Mutations in a minibinder directed at tRNA(Met) cytidine acetate ligase

The target was a bacterial tRNA(Met) cytidine acetate ligase, in the following sequence: MKSIGIVCEYNPFHNGHIYHINKIKEMFPDSIIILVMSGNFTQRGDASIINKWNKTKIALNHNIDLVIELPFIFTNQSADTFAFGACSILNHLKVDYLVFGSESDNIDYIKNIVNIEDDKKYQEKVKELLDNGINYPTALSKALKDFNINLSDSSNDLLGISYVKALKKLNSKITPITIKRTNNYNDKTLTKYITSATSIRENINKRSIKKYVPKDTYKCLKEKKYFIEDYYPLLKYKIMSEINDLNKYNDVNEGIENRIKKVIYESNSYDELIMNIKSKRYTYSKIKRILLNILVGFTKEDKEKNKEINYIRVLGFNKNGKNYLNKIKKECTIPIYTNFNKNLEYELKVTSIYDESLIKEEIKNIIICD

The starting binder had this sequence: MSDEDDFAGMDAEEREELVRYFRRYMEANSGKKSYERFVRFLRRAFSGRFREELFRILREFFRRR

Nothing was measured in the laboratory; all structures and effects on binding are computed predictions.

1. The starting binder served as the first template, the best design so far against which each new one was compared. It was changed by R43Y in helix 2, where the arginine had only grazed target K280. What followed was a large predicted impairment. The variant could not be placed reliably on the target, and so faint an original contact does not explain the loss.

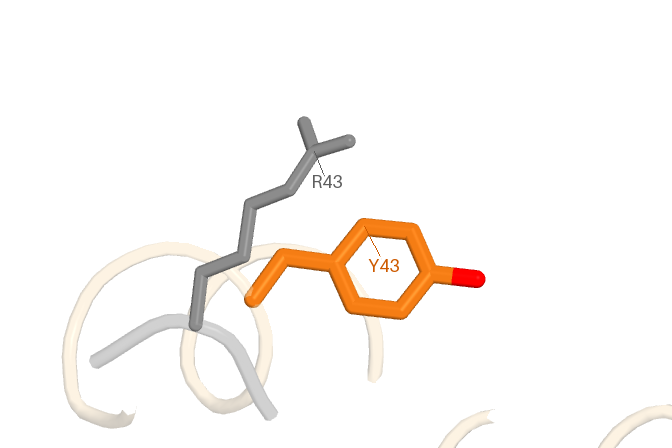
R43Y laid onto the template's pose, with the old side chain gray and the new one orange; target residues, blue in the close-ups, are too distant to be drawn here. In every panel, a dashed line is a polar contact in that particular model; the text counts only contacts that most of the models share.

2. This design combined E17N in helix 1 with F41Q in helix 2. E17 had formed a salt bridge with target K288 and had hydrogen-bonded to and rested against target Y284, while F41 lay against target M275. The predicted verdict on binding was unfavorable. N17 merely brushed target T198 and Y284, and Q41 hydrogen-bonded to target N276 and the M275 backbone. Losing the salt bridge, the hydrophobic contact or both may have been responsible.

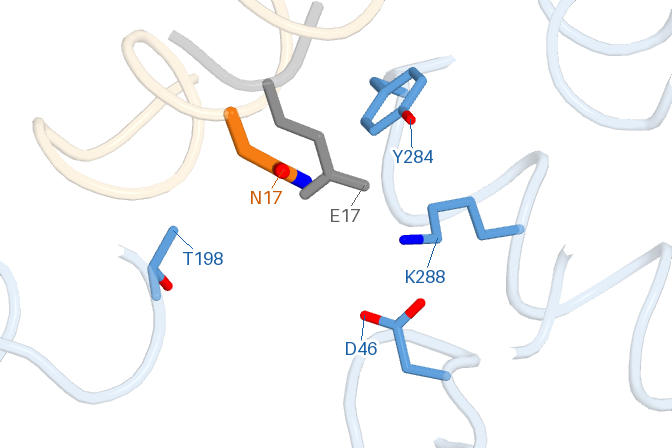
E17N with target D46, T198, Y284 and K288.

3. R15Y and A45P were made together. R15, in helix 1, had been paired with target D153, and A45, in helix 2, had touched target K278 and bonded to it through the backbone. This form was predicted to grip the target far less tightly, and no trustworthy pose emerged. Tyrosine cannot form a salt bridge, and proline lacks an amide hydrogen and distorts helices, so either could have contributed.

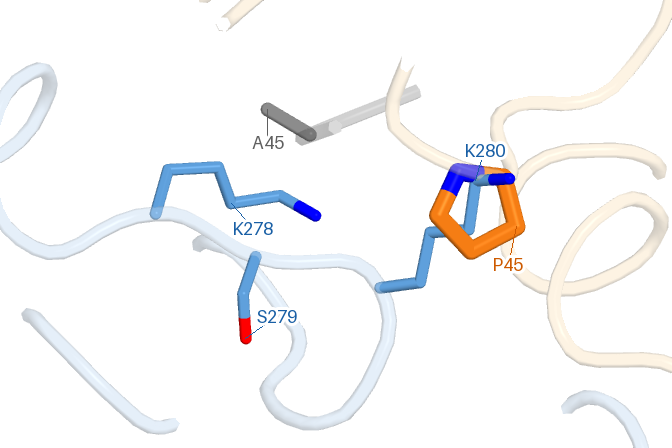
A45P laid onto the template's pose, with target K278, S279 and K280.

4. E14Q and E17N replaced acids in helix 1 with amides. Both glutamates had touched target Y284, and E17 had also bridged to target K288. Adding the pair was expected to make binding much weaker, and the binder's placement became uncertain. As in design 2, a lost charge at position 17 was a plausible cause, though E17N was not tested alone.

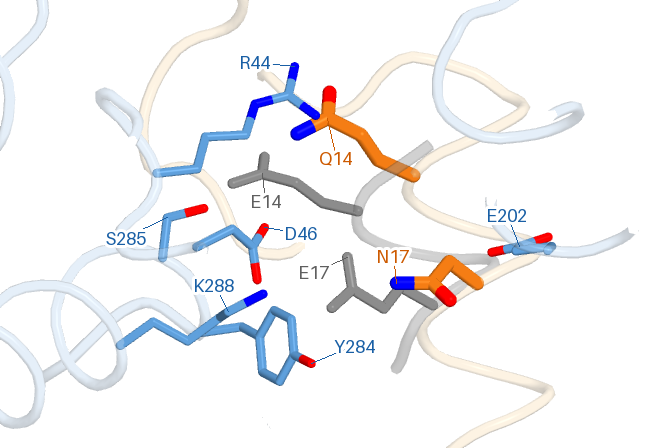
E14Q and E17N with target R44, D46, Y284, S285 and K288.

5. The binder was changed by F46L in the loop after helix 2, where the phenylalanine had leaned on target M275 and K278. The predicted consequence was impaired binding. Without a dependable pose the reason remained unclear, although the smaller leucine may have filled the space less well than the ring.

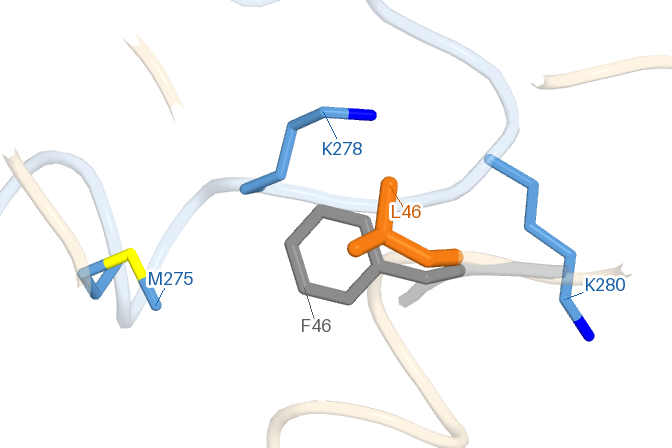
F46L with target M275, K278 and K280.

6. Y21R altered a helix 1 residue that had hydrogen-bonded to target E229 and nestled among target Y270, D271, I274 and Y284. The computed verdict was favorable, and this design became the template. R21 formed salt bridges with target E229 and D271, stayed against Y270 and Y284, and hydrogen-bonded to the latter. Arginine probably suited the site because its long stem could lie along the rings while its charge met the acids, outweighing the nearness of target K288.

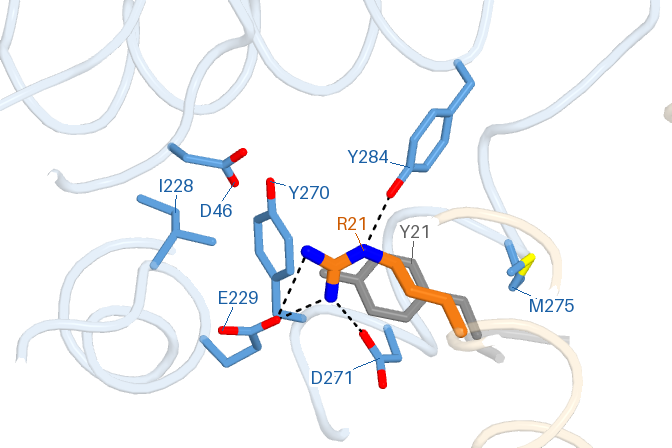
Y21R with target D46, E229, Y270, D271 and Y284.

7. R24A shortened a helix 1 side chain that had formed salt bridges with target E229 and D271. The alanine form was predicted to hold the target less tightly. A24 still touched D271 but offered no charge, which suggested that this acidic patch rewarded a positive partner in addition to R21.

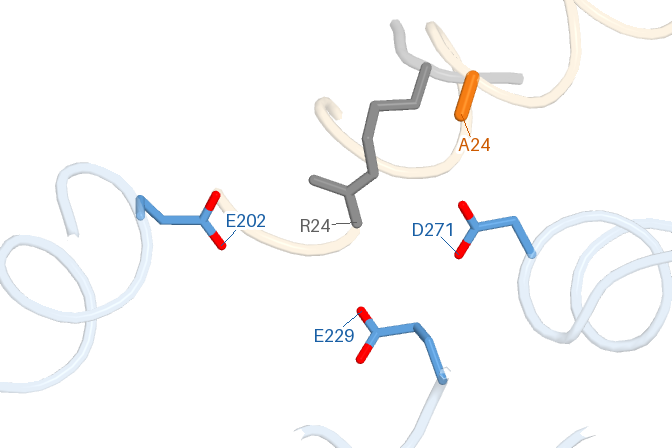
R24A with target E202, E229 and D271.

8. M1W enlarged the binder's first residue, which had made only glancing contact with target K142. The mutation was expected to weaken binding. W1 found no stable partner, and binder E14 lost its contact with target R44. The contacts did not show how a change at the terminus would have this effect.

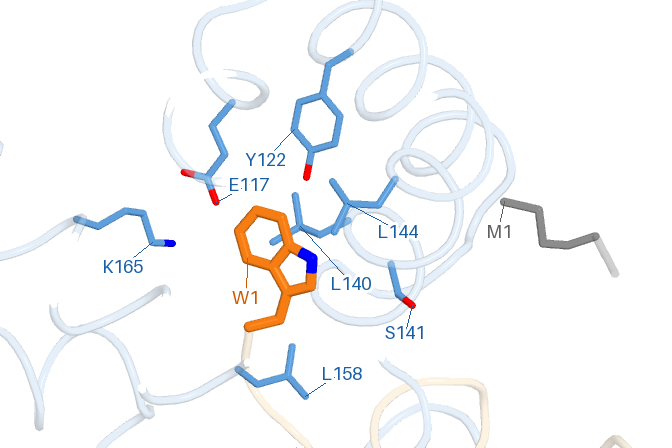
M1W, with the old binder laid onto the new pose, and target residues including Y122, L140, S141 and L144.

9. The binder was changed by Y25I in helix 1, where the tyrosine had lain across target E272 and M275. Impairment followed in the prediction. I25 touched target D271 and M275 but not E272, and binder D271-facing helix 1 also lost the contacts of E17 with target Y284. Binder F38 and F41 gained contacts, yet the shorter, branched side chain seemed to seat the helix less well.

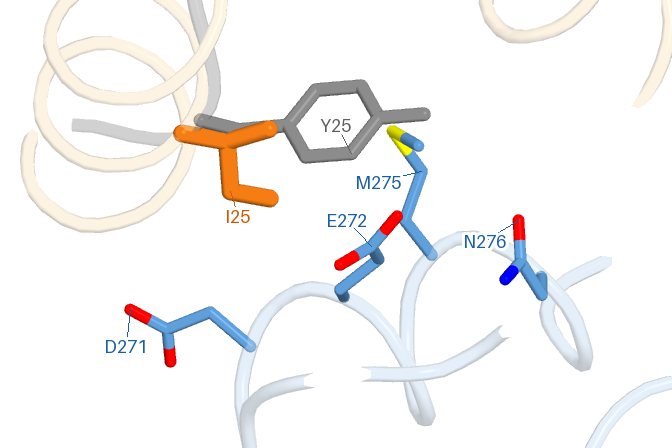
Y25I with target D271, E272, M275 and N276.

10. E17K reversed the charge of the binder residue that engaged target Y284 and K288 while lying near target D46. The predicted verdict was strongly unfavorable, with no credible pose. Lysine would have exchanged attraction to K288 for repulsion, which suggested that K288 mattered more here than the neighboring acid.

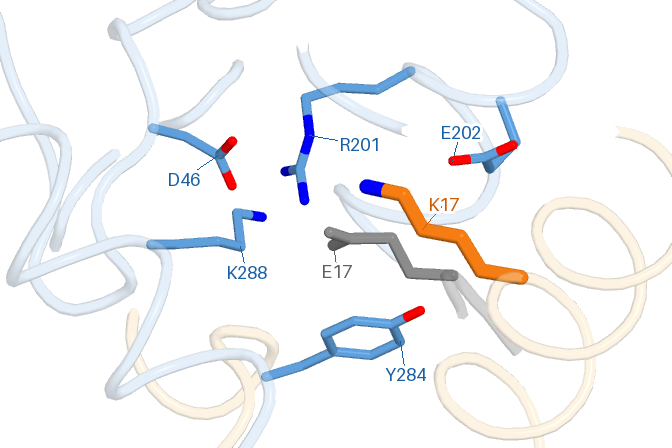
E17K with target D46, E202, Y284 and K288.

11. M1I placed a branched residue at the terminus, where methionine had skimmed target K142. The isoleucine form was modelled as gripping less tightly. I1 made no lasting contact, and again the interface offered no clear explanation.

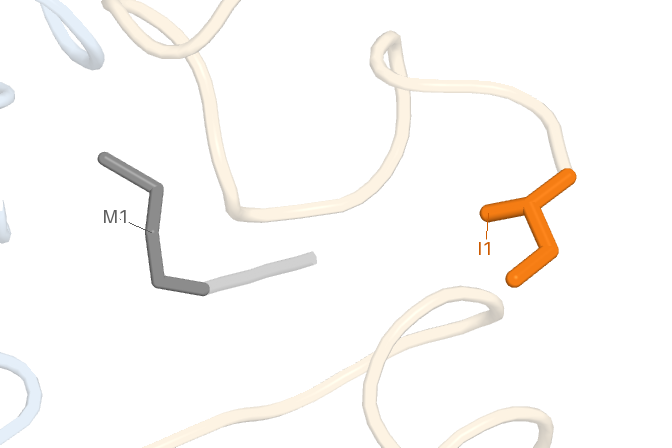
M1I, with the old binder laid onto the new pose and no target residue near enough to draw.

12. E17D shortened the binder acid that bridged to target K288 and hydrogen-bonded to target Y284. This mutation was expected to make binding tighter, and it was carried into the template. D17 kept the same partners, while the backbones of binder D5 and A8 gained hydrogen bonds to target T138 and S141, respectively, and some contacts elsewhere lapsed. Retaining the charge on a shorter side chain may have let the binder settle into a better position.

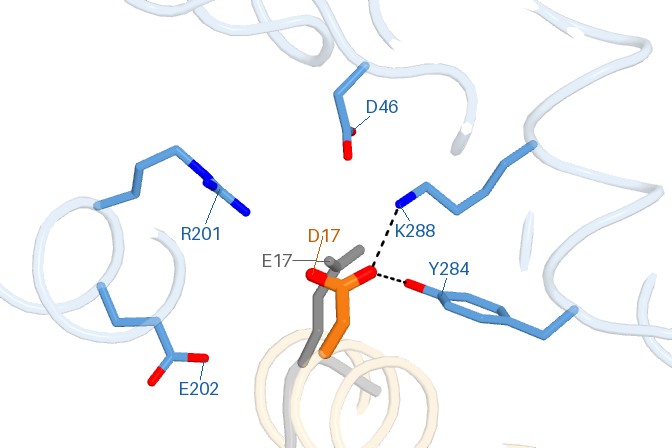
E17D with target D46, E202, Y284 and K288.

13. The binder was changed by R51K in helix 3, where the arginine had sat near the similarly charged target K280. No net effect was predicted, and the template was kept. K51 had no steady partner, and binder D5 lost its bond to target T138. Any relief from repulsion was apparently small or offset.

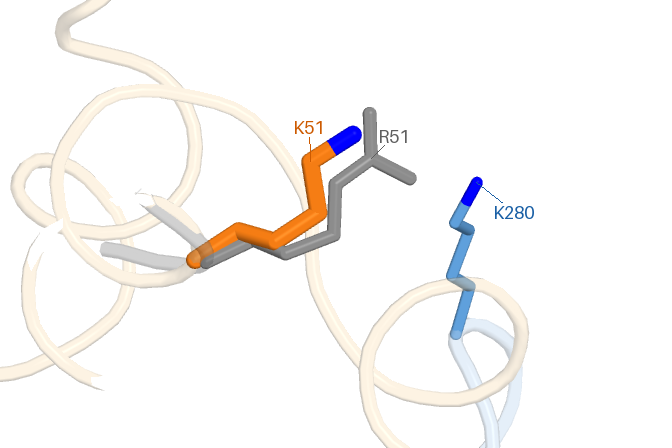
R51K with target K280.

14. M1V was paired with L18Y. M1 had by now been grazing target G133 and I134, and L18, in helix 1, had rested on target Y284. The computed verdict was neutral, so neither mutation was retained. V1 made no persistent contact, whereas Y18 reached target M275 as well as Y284. The site seemed to have room for a ring, but losses elsewhere, including a salt bridge from binder E4 to target K145, may have cancelled any gain.

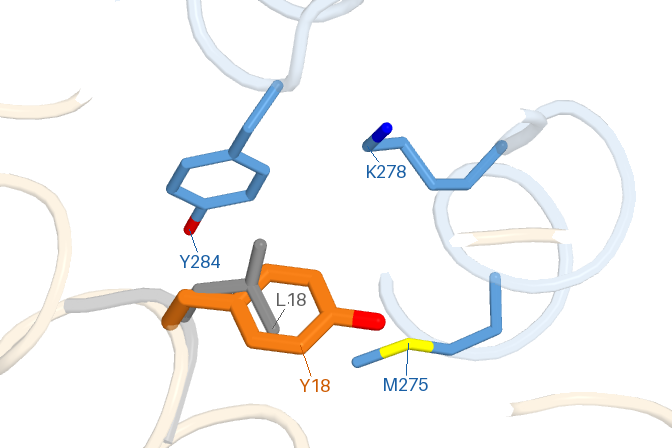
L18Y with target M275, K278 and Y284.

15. A12R in helix 1 accompanied R43Q in helix 2. A12 had lightly touched target S152 and D153, and the R43 backbone had hydrogen-bonded to target K280. This form was predicted to grip about as tightly as the template, which stayed in place. R12 made a backbone-to-backbone bond with S152 but no salt bridge with D153, and Q43 kept the K280 bond. Such bonds need no particular side chain, although design 1 suggested limits at position 43.

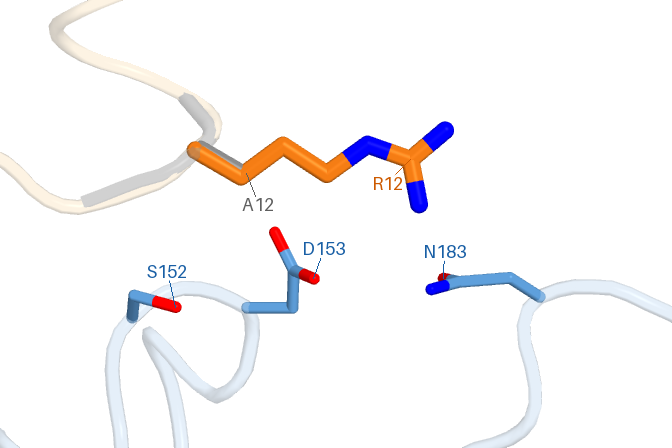
A12R with target S152, D153 and N183.

16. A8E in the opening loop was combined with R37E in helix 2. The A8 backbone had bonded to target S141, while R37 had no regular partner. Adding both was expected to tighten binding, and both entered the template. E8 formed a salt bridge with target K278 and a backbone hydrogen bond to target T138, and binder M10 came to rest on target Y284. E37 made no steady contact. The new bridge was a plausible source of the gain, but the mutations were not tested separately.

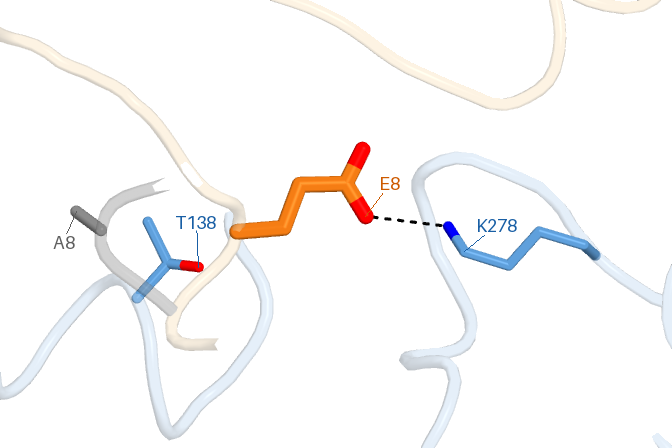
A8E, with the old binder laid onto the new pose, and target T138 and K278.

Design 16 was the best overall. It carried A8E, E17D, Y21R and R37E, had a confidently modelled interface, and was predicted to bind far better than the starting binder.

Its sequence was: MSDEDDFEGMDAEEREDLVRRFRRYMEANSGKKSYEEFVRFLRRAFSGRFREELFRILREFFRRR

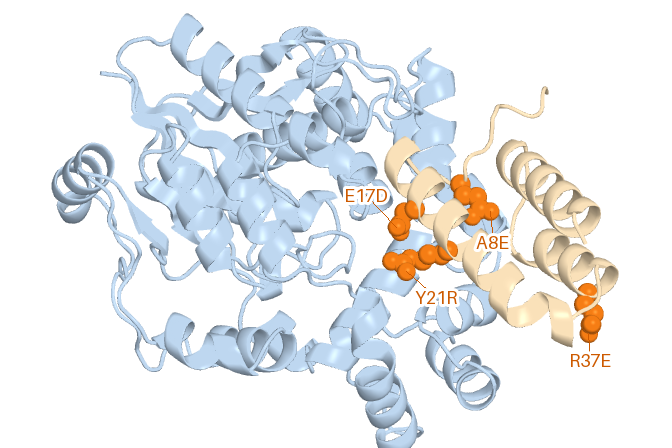
The final complex, with the target pale blue, the binder pale orange and the side chains that differ from the start shown as orange spheres.

The predictions favored a binder whose first helix matched the target's charges along a partly hydrophobic surface. The clearest preferences were for arginine at binder positions 21 and 24, facing target E229 and D271, and for an acid at 17, with aspartate ahead of glutamate, facing target K288 and Y284. Binder Y25 and F46 were preferred to smaller aliphatic residues, and L18, Y25 and F41 covered target M275 in the final model. Less direct evidence supported an acid at binder position 8 for target K278, arginine at 15 for target D153, and an undisturbed backbone at the end of helix 2, beside target K278 and K280.

The predictions argued against lysine at binder position 17, alanine at 24, tyrosine at 43 and, for unclear reasons, tryptophan or isoleucine at 1. Asparagine at 17, glutamine at 14 or 41, tyrosine at 15 and proline at 45 also warranted caution, although each was seen only alongside another mutation.